User: The target is 3-hydroxybutyryl-CoA dehydratase from an unclassified Oleiphilus, possibly just one domain of it.

Target sequence: MRVLENITYDELRVSDYATFTKTLSDENLVLFAATNGEMPLSALSVDAAKKNVYDDTVGYGMWASSLISTAFDKVIPGPGSIYLDQNLSFKRKVELGDTLTVKLTVLQKLENHRVLFQCDVSNQDGEVVVNGESTVIAPIDKISVDQQSLPRVHIKN

Starting minibinder: DDDDDEITISQKVDFLDDGRVHIRSVGTLEGPDGSTKEVVKEVTVPAKYQKFIQKILNFLMFLILTELLS

Modelled complex:
Amino acid sequence: MRVLENITYDELRVSDYATFTKTLSDENLVLFAATNGEMPLSALSVDAAKKNVYDDTVGYGMWASSLISTAFDKVIPGPGSIYLDQNLSFKRKVELGDTLTVKLTVLQKLENHRVLFQCDVSNQDGEVVVNGESTVIAPIDKISVDQQSLPRVHIKN
Amino acid sequence: DDDDDEITISQKVDFLDDGRVHIRSVGTLEGPDGSTKEVVKEVTVPAKYQKFIQKILNFLMFLILTELLS
């Protein structure tokens, strides 16, 4: 059993970083669409997502953004983090089968437990897909979260 | 990629003096010719929704991307 531990404001240092890597699969795309939540599962398919392209761009952009969120929530600073500001530029489309690496780097520690992070998402070829900056409130207290308590969603297809 | 527009998303969360949380998201689509389209989505919610801020941000981003690319 793994326990998620946070990194508190006092523990964070400028230039600290963490990475998080995930490969986009058909199953991840369908799961992501279902959990963000408004399409019936019977309506989701890779073929439908490719129709007229804008569904592809929305789905892939949301996928890349969700990886940044996951990295903040699970890796650095982890549980207890609160988003304040986020400025992201989407530089390149993500394609099915891409392996994306999120890198979150502490740029500056600010007043009131705020921390400015540089956010970079790159693909398997080292090309930038998304970049930008985010400000979060880092947790003050050490928190441990049992991974068993996290919700799961089951997908048929 | 060389035909793709450039998209930026800017999101800001403000904790108001009366305890409410104001969330504003702005999406900008810049075409290769320098033309722009902007979509703004914002909401103000009671303080008890602080634990849902990330989900609200993701939902506003979804709405913005859908409108920018429609």

Expert: All structures and outcomes here are computed rather than measured, so real binding may differ.

User: What do I7L, K12N and L69V do in the first round?

Expert: Predicted binding is unchanged, so the starting design remains the parent, the best so far. The binder's Leu7 keeps isoleucine's backbone hydrogen bond and packing with target Phe90. Asn12 adds a hydrogen bond to target Asp85, and Val69 rests on target Val58 instead of Thr57, while binder Glu6 loses its salt bridge to target Lys91.

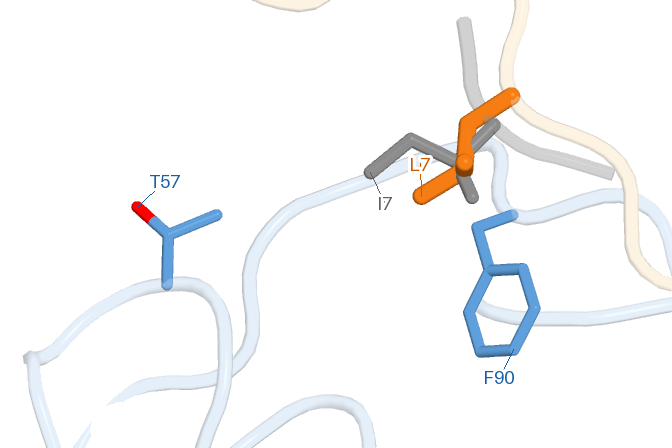
I7L beside target Thr57 and Phe90, with the old side chain gray, the new one orange and target residues blue. The close-ups each come from a single predicted structure, whose polar contacts are dashed; only those that persist from model to model count as bonds in the text.

User: How about F15Y, L57I and F62K?

Expert: They are predicted to be harmless, but the parent stays. On the binder's first strand, Tyr15 adds contact with target Ile82 and a hydrogen bond to the Tyr83 backbone. On its helix, Ile57 still meets target Tyr83, and Lys62 preserves phenylalanine's packing while forming a salt bridge with target Glu38. The extra polar bonds bring no net benefit.

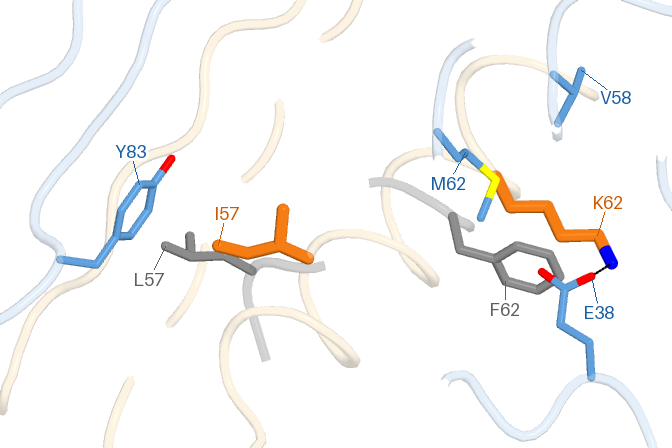
F62K and L57I with target Glu38, Val58, Met62 and Tyr83.

User: What happens with Q54P and L57M?

Expert: This pair is predicted to bind better and becomes the parent. The binder's Pro54 gives up glutamine's hydrogen bond and packing with target Ser69 but stays against Tyr83, which Met57 touches as leucine did. The contacts don't explain the gain, and neither mutation can be credited alone.

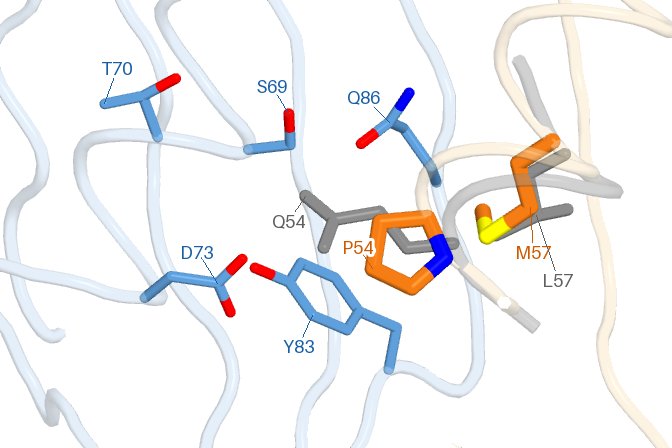
Q54P and L57M near target Ser69, Tyr83 and Gln86.

User: And V13I with M61Q?

Expert: A predicted gain, and both are carried forward. The binder's Ile13 keeps valine's backbone bond and packing with target Leu84, and its extra carbon extends the packing to Tyr83. Gln61 replaces methionine's packing on target Met62 and Ser65 with a hydrogen bond to Ser65. A fuller fit, a polar partner for the serine, or both may be responsible.

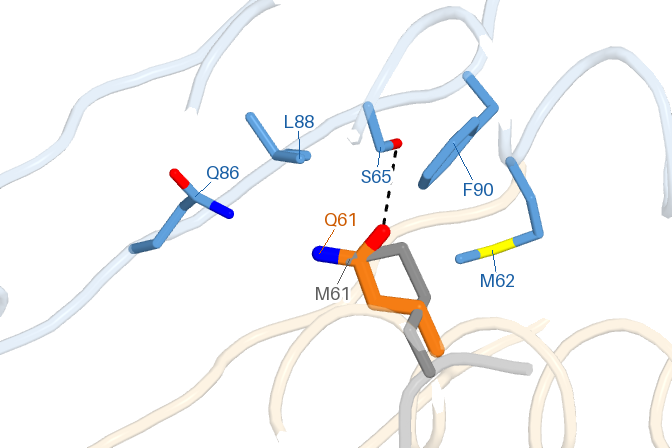
M61Q among target Met62, Ser65, Gln86 and Leu88.

User: What about K55Q, N58L and L65M?

Expert: They are predicted to stabilize the complex, making this the new parent. The binder's Asn58 only grazed the target helix, whereas Leu58 settles against its Met62, Ser65 and Ser66. Met65 reaches target Val58, which leucine was no longer steadily touching, and position 55 stays clear of the target. Added nonpolar packing is the likely cause, though the mutations share the credit.

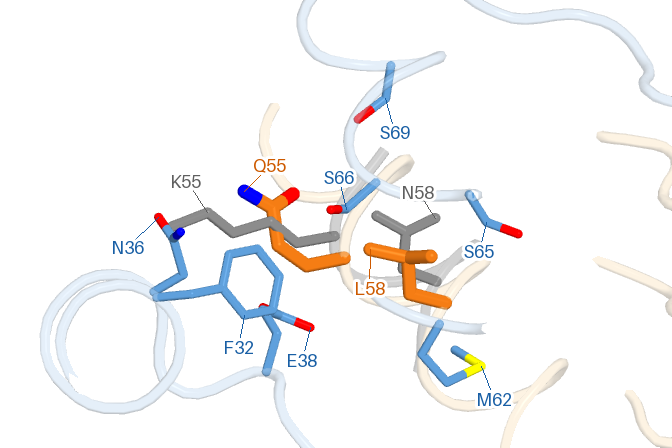
N58L and K55Q with target Phe32, Met62, Ser65 and Ser66.

User: How do S10G, F15L and L58Q fare?

Expert: Predicted binding is reduced, so they are dropped. The binder's Gly10 lacks the hydroxyl that bonded to target Asn87, and Leu15 loses phenylalanine's hold on target Ile82 and Leu84. Gln58 gains target Phe32 and a hydrogen bond to the Met62 backbone, but leaves Ser65. Any of these losses could matter.

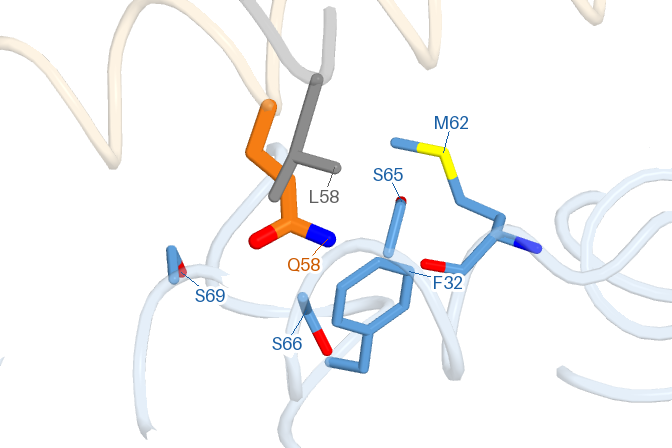
L58Q facing target Phe32, Met62, Ser65 and Ser66.

User: What comes of Q50E, P54L and F62S?

Expert: A large predicted loss, and the parent stands. The binder's Ser62 hardly reaches the target, where phenylalanine covered Val58 and Met62. Leu54 keeps target Tyr83 and adds Ser69, while Glu50 loses a faint contact with target Ile82. Uncovering the nonpolar patch is a plausible cause, though it is not isolated.

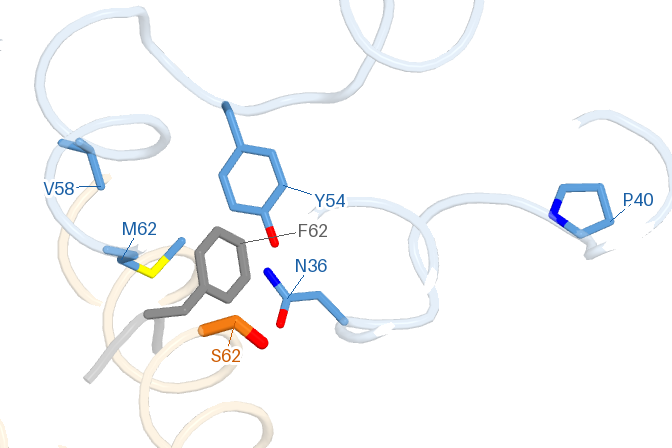
F62S near target Asn36, Val58 and Met62.

User: And I13Y with F15N?

Expert: This design is predicted to bind far worse and is set aside. The binder's Tyr13 keeps the backbone bond to target Leu84 but loses isoleucine's packing on Tyr83 and Leu84. Small, polar Asn15 lets go of target Ile82 and Leu84, and binder Met57 and Phe62 lose contacts too. Backbone pairing seems insufficient without well-fitted side chains.

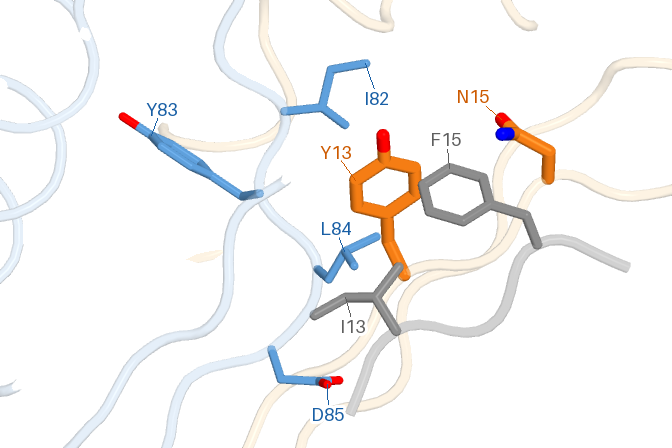
I13Y and F15N along target Ile82, Tyr83, Leu84 and Asp85.

User: What do F15Y, E30K and E38R do?

Expert: They are predicted to be harmless, with no gain to carry forward. The binder's Tyr15 preserves the ring's packing on target Ile82 and Leu84 and again bonds to the Tyr83 backbone, suggesting that the ring matters more than the hydroxyl. Both charge reversals lie on binder strands, at positions without steady target contact.

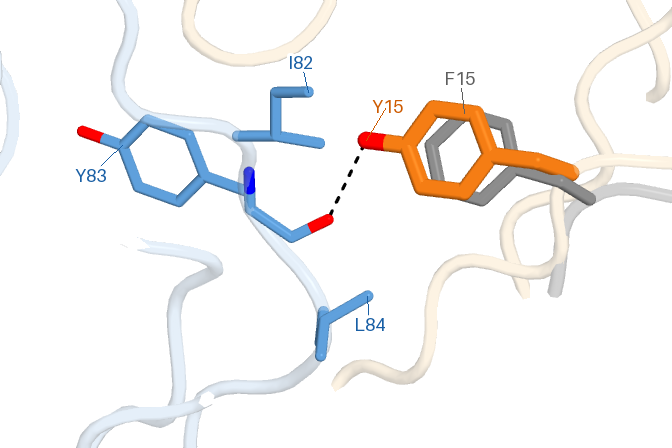
F15Y with target Ile82, Tyr83 and Leu84.

User: How about I56L and F62M?

Expert: Predicted binding is unchanged, as is the parent. Binder position 56 has no lasting target contact with either residue. Methionine at binder position 62 loses target Val58 but still lies against the target's own Met62, so an aromatic ring appears unnecessary here.

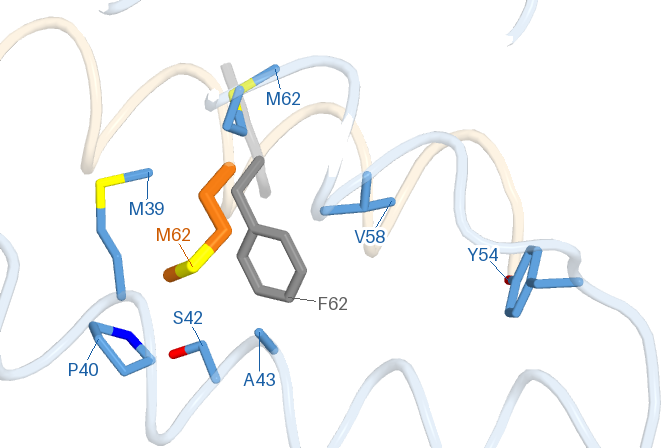
F62M near target Pro40, Tyr54, Val58 and Met62.

User: What is the effect of Q11M and P54V?

Expert: The pair is predicted to be harmful and is not kept. The binder's Met11 retains the backbone bond to target Gln86 and adds packing on Asp85, while Val54 sits on target Ser69 instead of Tyr83. Elsewhere, binder Ser10 loses its hydrogen bond to target Asn87, and Met57 loses target Gln86. Those indirect losses may outweigh the new packing.

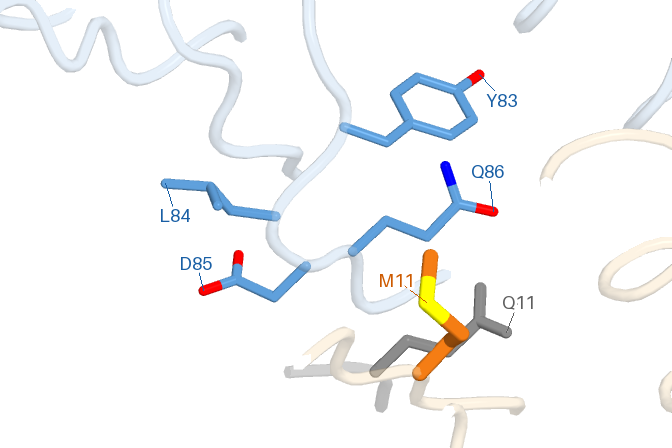
Q11M beside target Tyr83, Leu84, Asp85 and Gln86.

User: And I13V with L58M?

Expert: They are predicted to destabilize the complex, so the parent holds. Returning to valine at binder position 13 keeps target Leu84 but gives up Tyr83. Met58 holds target Met62 and Ser66 without Ser65, and binder Met65 slips off target Val58. Both mutations are nonpolar swaps, which suggests that exact shape matters at one site or both.

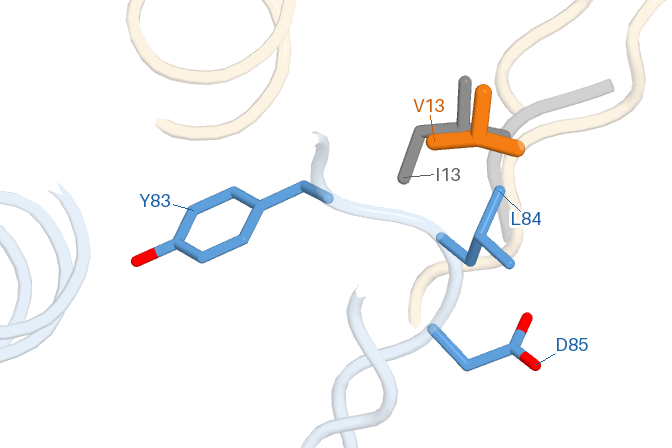
I13V with target Tyr83, Leu84 and Asp85.

User: What about Q11L, F15L and L58I?

Expert: This is a predicted loss, and none is retained. The binder's Leu15 again falls short of target Ile82 and Leu84, and Ile58, branched closer to the backbone than leucine, misses target Met62. Leu11 keeps its backbone bond, but as in the Q11M design, binder Ser10 and Met57 lose target Asn87 and Gln86, respectively. A new hydrogen bond from binder Gln61 to target Gln86 apparently cannot compensate.

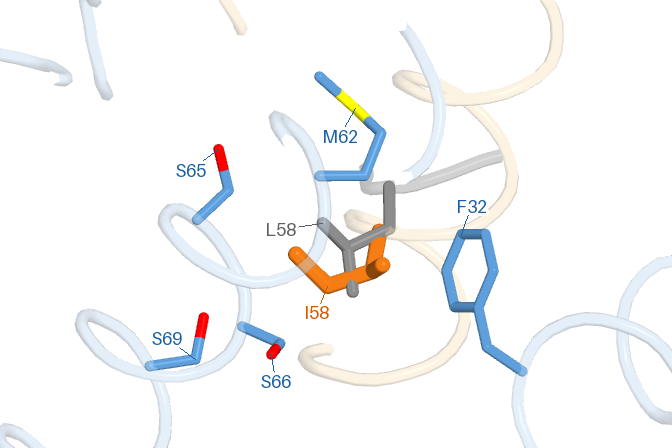
L58I near target Phe32, Met62, Ser65 and Ser66.

User: How do K12R and T66I fare?

Expert: They are predicted to be neutral, leaving the parent in place. Like the residues they replace, binder Arg12 only brushes target Leu84 and Asp85, and Ile66 only brushes target Val58. Such marginal contacts probably give these side chains little influence.

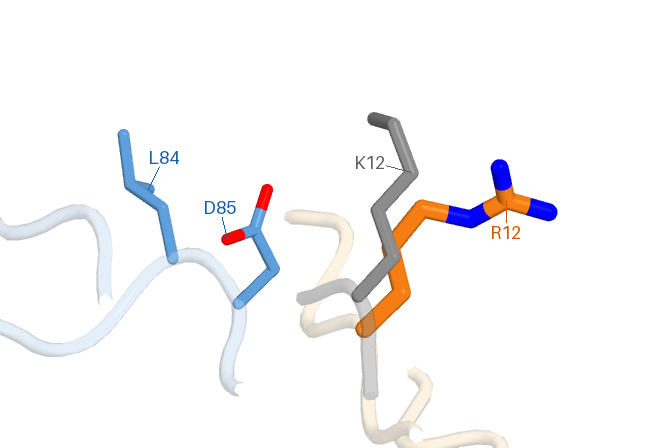
K12R beside target Leu84 and Asp85.

User: And Q55S with F62W?

Expert: Predicted binding is unchanged, so neither is adopted. Binder position 55 remains off the interface. Trp62 covers target Val58 and Met62 as phenylalanine did and extends to Glu38, so there seems to be room for a larger ring but no reward for it.

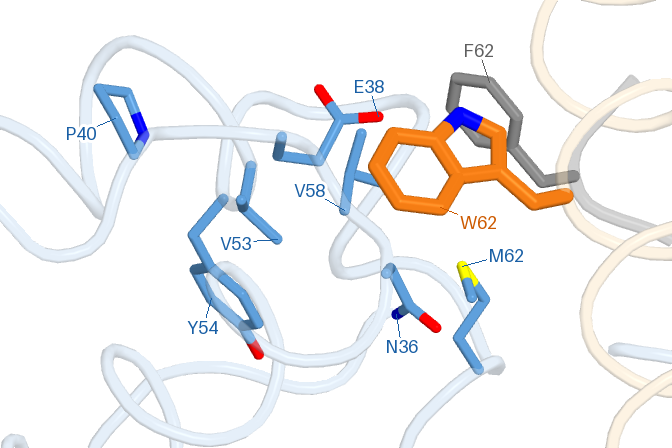
F62W among target Glu38, Val58 and Met62.

User: What do D2S, I7L and P54R do?

Expert: Together they are predicted to be harmless, and the parent is retained. The binder's Ser2 loses a fleeting contact with target Lys93, Leu7 again matches isoleucine on target Phe90, and Met65 adds contact with target Met62. Arg54 trades target Tyr83 for Ser69, so losing that tyrosine contact is by itself an unconvincing explanation for the P54V design's decline.

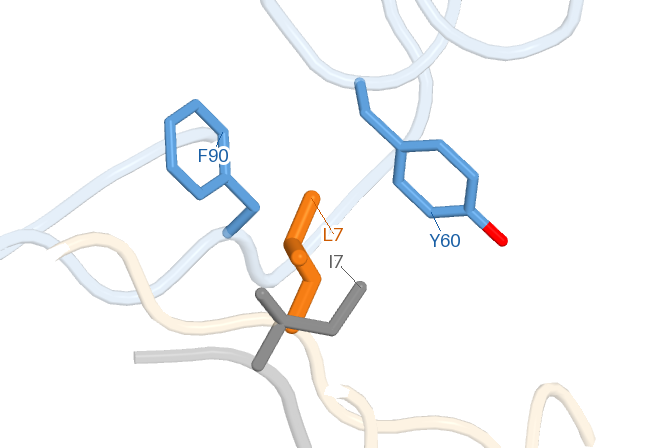
I7L with target Tyr60 and Phe90.

User: Which design is best overall?

Expert: The parent from round five, which carries V13I, Q54P, K55Q, L57M, N58L, M61Q and L65M. It is predicted to bind far better than the start, with a confidently modelled interface.

Its sequence: DDDDDEITISQKIDFLDDGRVHIRSVGTLEGPDGSTKEVVKEVTVPAKYQKFIPQIMLFLQFLIMTELLS

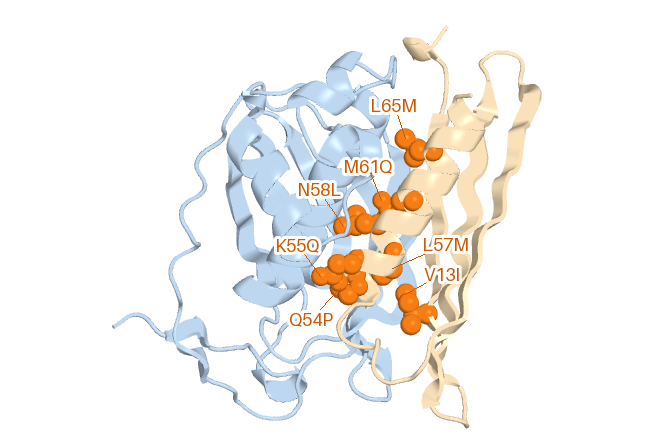
The whole final complex, with the target pale blue, the binder pale orange and side chains that differ from the start as orange spheres.

User: What does this target want from a binder?

Expert: The predictions favor a strand that pairs through backbone hydrogen bonds from binder positions 7, 9, 11 and 13 to target Phe90, Leu88, Gln86 and Leu84. Along the binder strand, they favor isoleucine or leucine at 7 and isoleucine at 9 against target Phe90, serine at 10 bonding to Asn87, glutamine at 11, isoleucine at 13 on Tyr83 and Leu84, and phenylalanine or tyrosine at 15 over Ile82 and Leu84.

On the binder helix, they favor Pro54 and Met57 by target Tyr83, though arginine is tolerated at 54. Leu58 and Gln61 meet the target helix around Met62 and Ser65, and Met65 reaches target Val58. Binder position 62 appears to need a side chain long or bulky enough to cover target Met62.

They disfavor designs with glycine at binder position 10, nonpolar residues at 11, valine or tyrosine at 13, no ring at 15, substitutes for Leu58, or serine at 62, although each was seen only alongside other mutations. Added polar bonds do not reliably improve predicted binding, so preserving close packing looks the safer priority.